A nanobody against a DUF1653 domain-containing protein

This site on a DUF1653 domain-containing protein mixes aromatic rings and a methionine with acidic and basic side chains. A binder has to cover the greasy surfaces while leaving each nearby charge either a partner or access to water. All structures and binding outcomes here are computed, and none comes from an experiment.

Target sequence: MKSANEDYCGKYQHFKNKNLYEVIGVARHSETLEEMIIYKALYECEEFGKDQIWVRPKIMFFEQVEYEGSIVPRFMKIS

Starting nanobody: EVQLVESGGGVVQPGGSLRLSCVASRIDIRFYLMAWYRQTPGNQRDWLATISTGGITKYADSVKGRFTVSRDNAKNTVYLQMNSLRPEDTALYYCRDVPDDYWGQGTLVTVSS

The predicted pose of the binder on its target:
């Protein structure tokens, strides 16, 4: 039986700045029970350094957003 | 499309105070990490302060204790209170929606005697 994490893992590209991320898992927020995507920046920046690991609600990670007159995925899976 | 508009910049004497505002549209800042940066000519934008959705704040060492970031979610606005201003604080100040990398056009702060 596959875990739910296997379906989400992979490389993703942000809709606006085109930065790359790797989804490395799905977690559950222990207080709210909300599903969270665990993803790692594949770039370096001053404020957060290299390989920063982020989490955000699954709903927001996979949300469609308005950009340049179109509705696009916030993160597009590329591999 | 998301827009961020900074205001409140101006000319102030050393030791003075200013309060910057960043009004957001087409985004609900309740759900986003927001930050302030500044830039002098010929340099990269320097991070100053970050405020989380839950109100957790972080500051660069250069402004800690002098600058305070806050948010008013009902007004969809982020603030930067700047106290004890110094000439080296002279810069163009920017607001940022950090996760989606939207930036405002900036508001100019000049600290001179």
């Amino acid at each position: 039986m596959k875990s739910a994490n296997e379906d989400y893992c992979g490389k993703y590209q942000h809709f606006k700045n085109k930065n790359l991320y790797e989804v490395i898992g799905v977690a559950r927020h222990s207080e709210t029970l909300e599903e969270m995507i665990i993803y790692k920046a594949l770039y370096e920046c001053e404020e957060f350094g290299k390989d920063q690991i982020w989490v955000r609600p699954k709903i927001m990670f996979f949300e469609q957003v308005e950009y340049e007159g179109s509705i696009v995925p916030r993160f597009m899976k590329i591999s | 499309e998301v827009q961020l508009v900074e205001s409140g910049g101006g000319v102030v004497q050393p030791g003075g105070s200013l309060r910057l505002s960043c009004v957001a549209s087409r985004i609900d800042i309740r759900f986003y990490l927001m930050a302030w940066y500044r830039q002098t000519p010929g340099n990269q934008r320097d991070w100053l302060a970050t405020i989380s959705t839950g109100g957790i704040t972080k500051y660069a060492d250069s402004v800690k204790g002098r600058f305070t970031v806050s948010r008013d979610n009902a007004k969809n606005t982020v603030y930067l209170q700047m106290n004890s201003l110094r000439p080296e604080d002279t810069a163009l100040y920017y607001c940022r929606d950090v996760p989606d990398d939207y930036w405002g056009q900036g508001t100019l702060v000049t600290v001179s005697s």

Numbering is sequential along each chain and follows no antibody scheme. Initially, the binder's CDR3 meets target H14 through N17 and R74, its CDR1 reaches target F48, M60 and R74, and its framework touches target E47 and Y67. Every mutation is in the binder, and each mutant is made from and compared with the template, the best design so far.

1. F31S/Y32L changes two CDR1 rings: F31 grazes target M60, while Y32 rests on it and hydrogen-bonds to target R74. Should both mutations be made, recognition is predicted to deteriorate sharply. No reliable binding pose emerges. The loop may need aromatic bulk here, though the two effects cannot be separated.

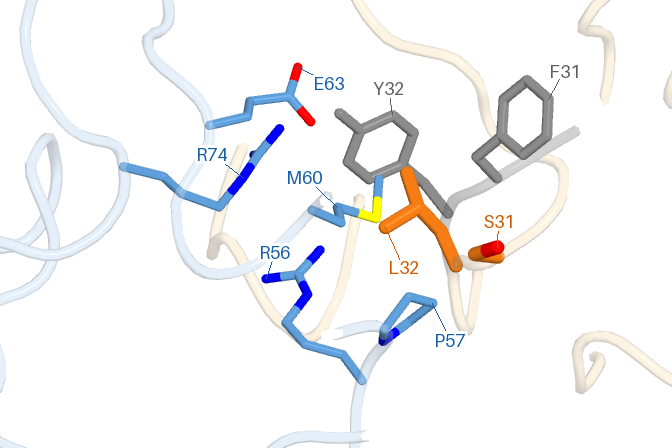
F31S/Y32L near target R56, M60 and R74, with old side chains gray, new ones orange and target residues blue. Here and below, any dashes link polar atoms that lie close in one sampled model; the text goes by what most predictions agree on, which may be fewer bonds.

2. Y32F/Y102F removes the hydroxyls from Y32, which contacts target M60 and R74, and CDR3's Y102, which lies against target F15 and K16. This mutant should bind more avidly and becomes the template. F32 keeps M60 but loses the R74 hydrogen bond, F102 adds target Y67, and binder E1 gains target E66. Better nonpolar packing may outweigh the lost bond, but neither mutation is tested alone.

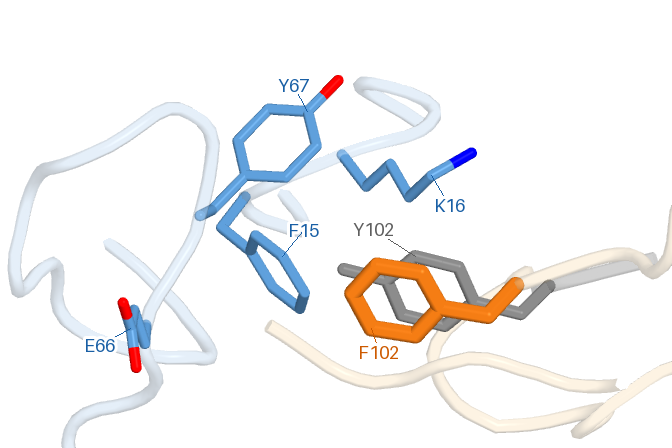
Y102F beside target F15, K16, E66 and Y67.

3. P99A/F102Y replaces a CDR3 proline whose backbone hydrogen-bonds to target H14, and restores the hydroxyl on the ring contacting target F15, K16 and Y67. The modelled binder becomes far less sticky. A99 keeps the backbone bond, but Y102 loses Y67 and binder E1 loses target E66. A looser loop and poorer ring packing may both contribute.

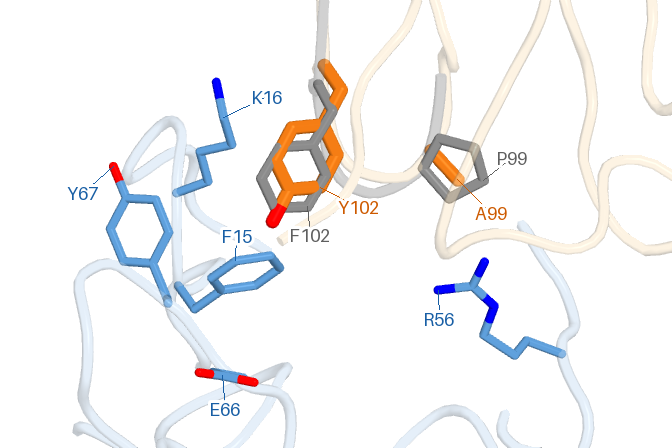
P99A/F102Y with target F15, K16, R56 and Y67.

4. V98I/D101G alters CDR3 at V98, which has no lasting target contact, and D101, which leans on target N17 and hydrogen-bonds through its backbone to target K16. By prediction, the pair severely impairs recognition. The complex has no dependable arrangement. Glycine may let the bonded backbone wander, although the larger isoleucine could also interfere.

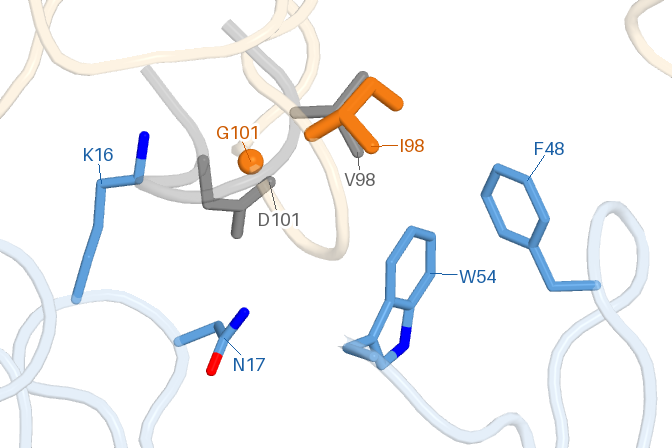
V98I/D101G with target K16, N17, F48 and W54.

5. R26Y/F102L replaces a CDR1 arginine salt-bridged to target E66 and the ring lying against target F15, K16 and Y67. The computed verdict is strongly destabilizing for binding. With no trustworthy pose, the new contacts are unknown. Lost charge, a lost flat face, or both could be responsible.

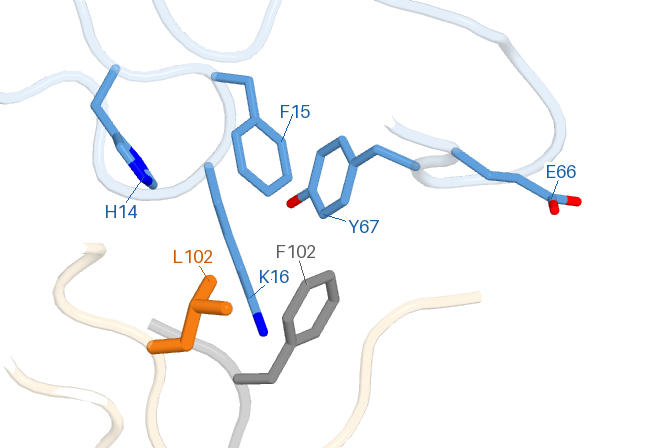
F102L among target F15, K16 and Y67.

6. P99E/D101S changes the residues whose backbones bond to target H14 and K16, with D101 also touching target N17. With these mutations, affinity is expected to fall steeply. The binder cannot be placed with confidence. Removing proline's constraint while relocating a negative charge may disturb CDR3's shape.

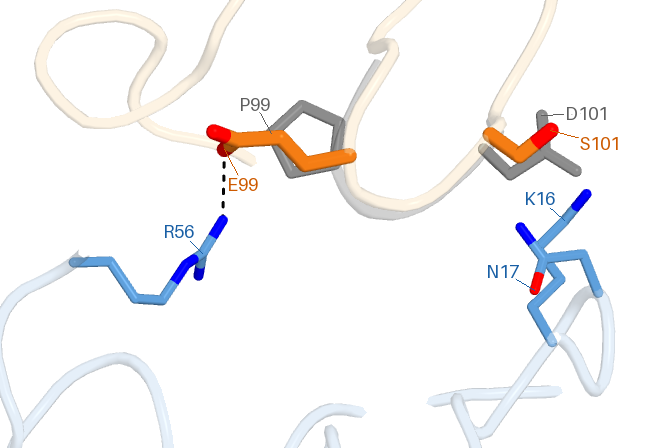
P99E/D101S near target K16, N17 and R56.

7. D101G/F102Y removes the side chain beside target N17 and adds a hydroxyl to the ring contacting target F15, K16 and Y67. Should the two be combined, predicted recognition deteriorates greatly. Again no convincing pose forms. Sharing D101G with mutant 4 casts suspicion on glycine, but F102Y also appears in mutant 3.

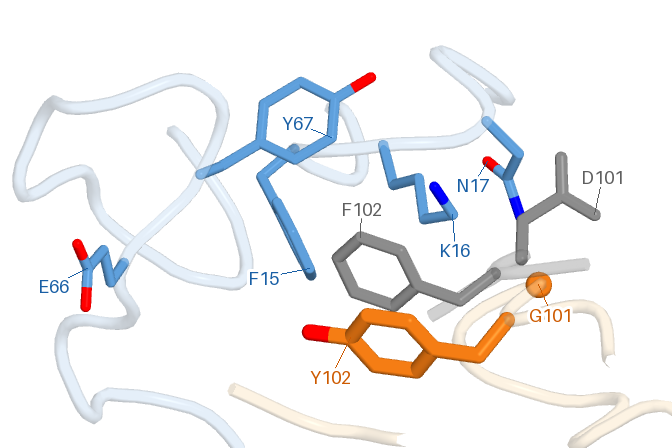
D101G/F102Y with target F15, K16, N17 and Y67.

8. R26G strips away the CDR1 side chain that pairs with target E66. This binder should bind less avidly than the template. G26 makes no stable contact, and binder E1 loses both its packing against E66 and its hydrogen bond to the backbone of target E68. Position 26 may therefore help seat the binder's N-terminus.

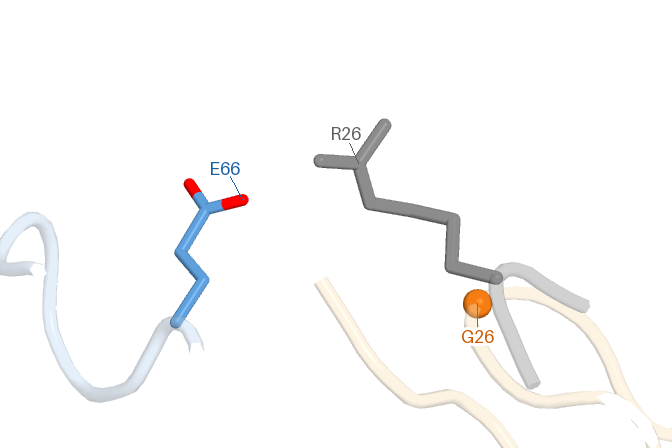
R26G beside target E66.

9. D101A/F102R trims the aspartate against target N17 and puts a cation in place of the ring touching target F15, K16 and Y67. In the calculation, this renders the binder much less sticky. No credible pose remains. Arginine plausibly suits the neighborhood of K16 poorly, though losing the aspartate could matter too.

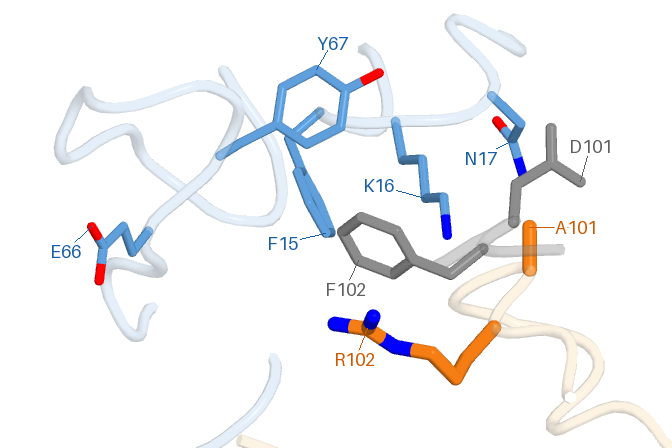
D101A/F102R near target F15, K16, N17 and Y67.

10. P99L puts a larger, flexible hydrocarbon where proline offers only a backbone bond to target H14. Per the model, it probably enhances recognition, and the mutant becomes the template. L99 retains that bond and adds packing against target W54 and R56. Leucine seems to reach surface that proline leaves uncovered, and proline's rigidity appears dispensable.

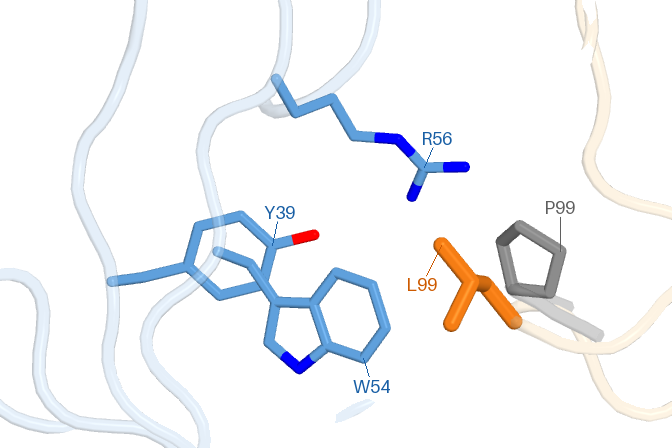
P99L with target Y39, W54 and R56.

11. L33I/L99I moves the branch point in two leucines: CDR1's L33 brushes target F48, and L99 lies against target W54 and R56. In that event, predicted affinity decreases. I33 has no persistent contact, and I99 keeps only its backbone bond to target H14. Binder F32 loses target M60 and binder D100 its hydrogen bond to H14, while binder T50 and K58 gain bonds to target E47. Branching near the backbone may spoil the fit at either position.

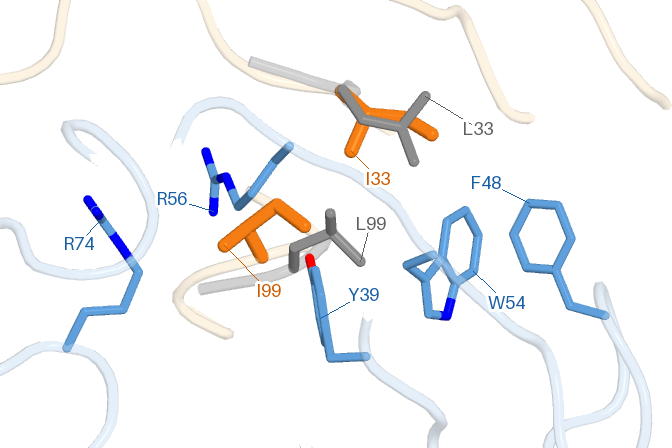
L33I/L99I with target F48, W54, R56 and R74.

12. T50N exchanges small polar residues at a CDR2 position lacking any consistent target contact. The mutant should bind about as avidly as the template, which is retained. N50 finds no steady partner either, presumably why the exchange matters little.

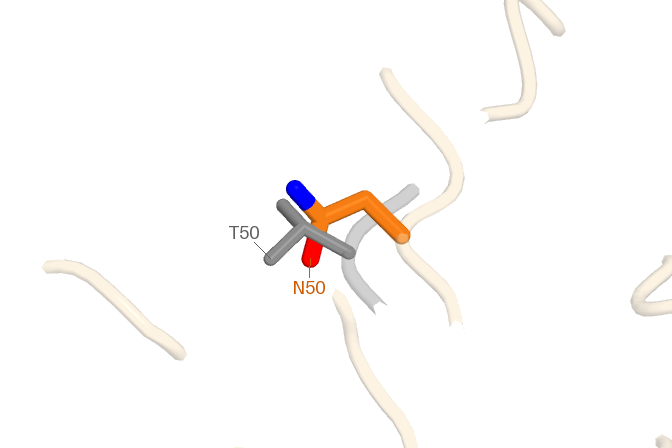
T50N, with no target residue near enough to draw.

13. L99T/F102S puts small alcohols where leucine meets target W54 and R56 and phenylalanine meets target F15, K16 and Y67. The binder is predicted to become far less sticky. Both patches of packing vanish, as do the contacts of binder E1 and R26 with target E66, and of E1 with Y67. New hydrogen bonds, from S102 to K16 and binder D101 to target N17, apparently cannot replace the buried nonpolar surface.

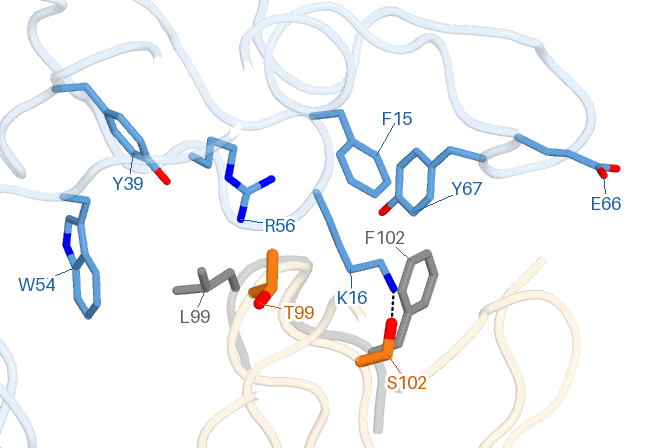
L99T/F102S with target F15, K16, W54, R56 and Y67.

14. R26K changes the cation that forms a salt bridge with target E66. The calculation suggests recognition stays about the same, and the template keeps arginine. K26 only skims E66, so a firm salt bridge seems unnecessary. Given the glycine result, a long positive side chain, or simply a less flexible backbone, may suffice.

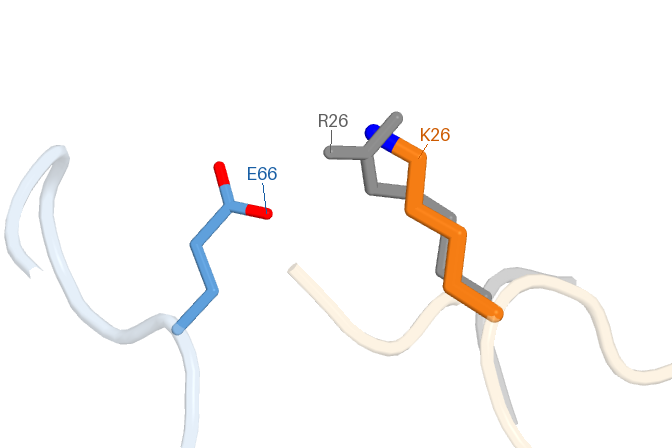
R26K beside target E66.

15. F32Q substitutes a polar amide for the CDR1 ring resting on target M60. The predicted effect is strongly destabilizing for binding. Q32 hardly reaches target R56 and M60, and binder E1 loses target E66, although binder W47 and T50 gain hydrogen bonds to target E47. This single mutation suggests that methionine's polarizable side chain needs a broad nonpolar partner.

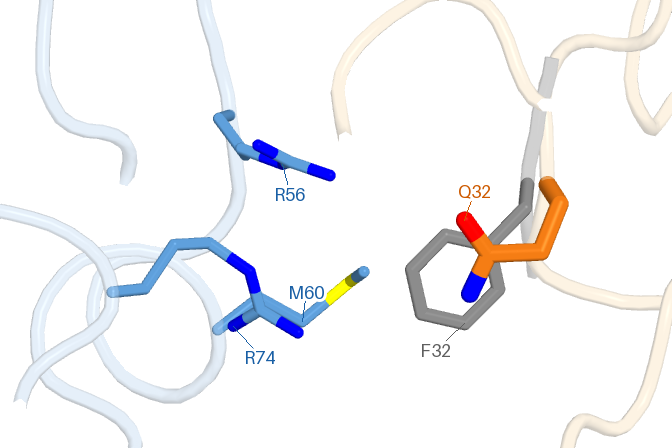
F32Q near target R56, M60 and R74.

16. F31Y/L99W adds a hydroxyl to a ring now lying against target M60 and enlarges the residue contacting target W54 and R56. With both in place, affinity is expected to increase, and the mutant becomes the template. Y31 stays on M60. W99 keeps W54 and the backbone bond to target H14, trading R56 for target F48. The indole plausibly suits these aromatic neighbors, but F31Y may share the credit.

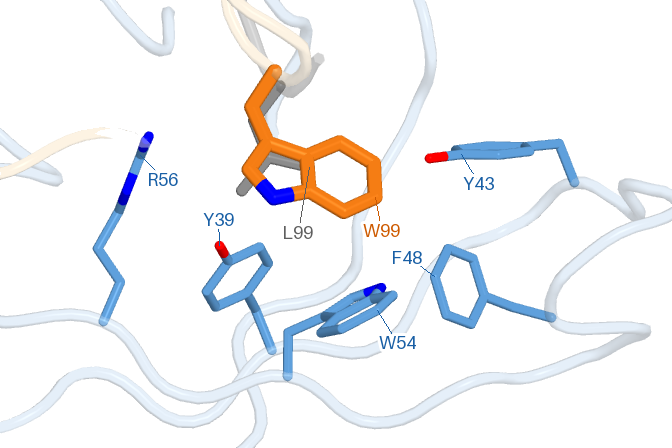
L99W among target Y43, F48, W54 and R56.

The best design is mutant 16, which carries F31Y/Y32F/P99W/Y102F relative to the start. It is predicted to bind far better than the starting nanobody, with a confidently modelled interface.

Final sequence: EVQLVESGGGVVQPGGSLRLSCVASRIDIRYFLMAWYRQTPGNQRDWLATISTGGITKYADSVKGRFTVSRDNAKNTVYLQMNSLRPEDTALYYCRDVWDDFWGQGTLVTVSS

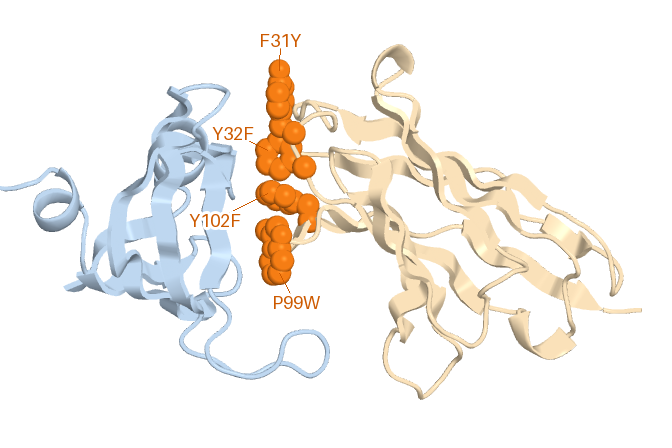
The whole final complex, with the target pale blue, the binder pale orange and side chains that differ from the start as orange spheres.

For this target, the predictions favor hydrophobic packing on either side of a polar CDR3 center. Binder position 99 does best with a large nonpolar side chain, leucine or tryptophan, reaching target W54, and position 102 with phenylalanine against target F15, K16 and Y67. Between them, D100 bonds to target H14 and R74 but is never varied, while D101 meets target K16 and N17 and seems worth keeping, though it is only changed in pairs.

In CDR1, the predictions favor rings at 31 and 32 over target M60, and arginine or lysine at 26, which may steady binder E1 against target E66 through E68. They disfavor glycine at 26 and glutamine at 32. Less certainly, because the evidence comes from paired mutations, they disfavor small, charged or beta-branched residues at 99 and nonaromatic ones at 102. Extra hydrogen bonds do not rescue predicted binding in any mutant that gives up the main nonpolar contacts.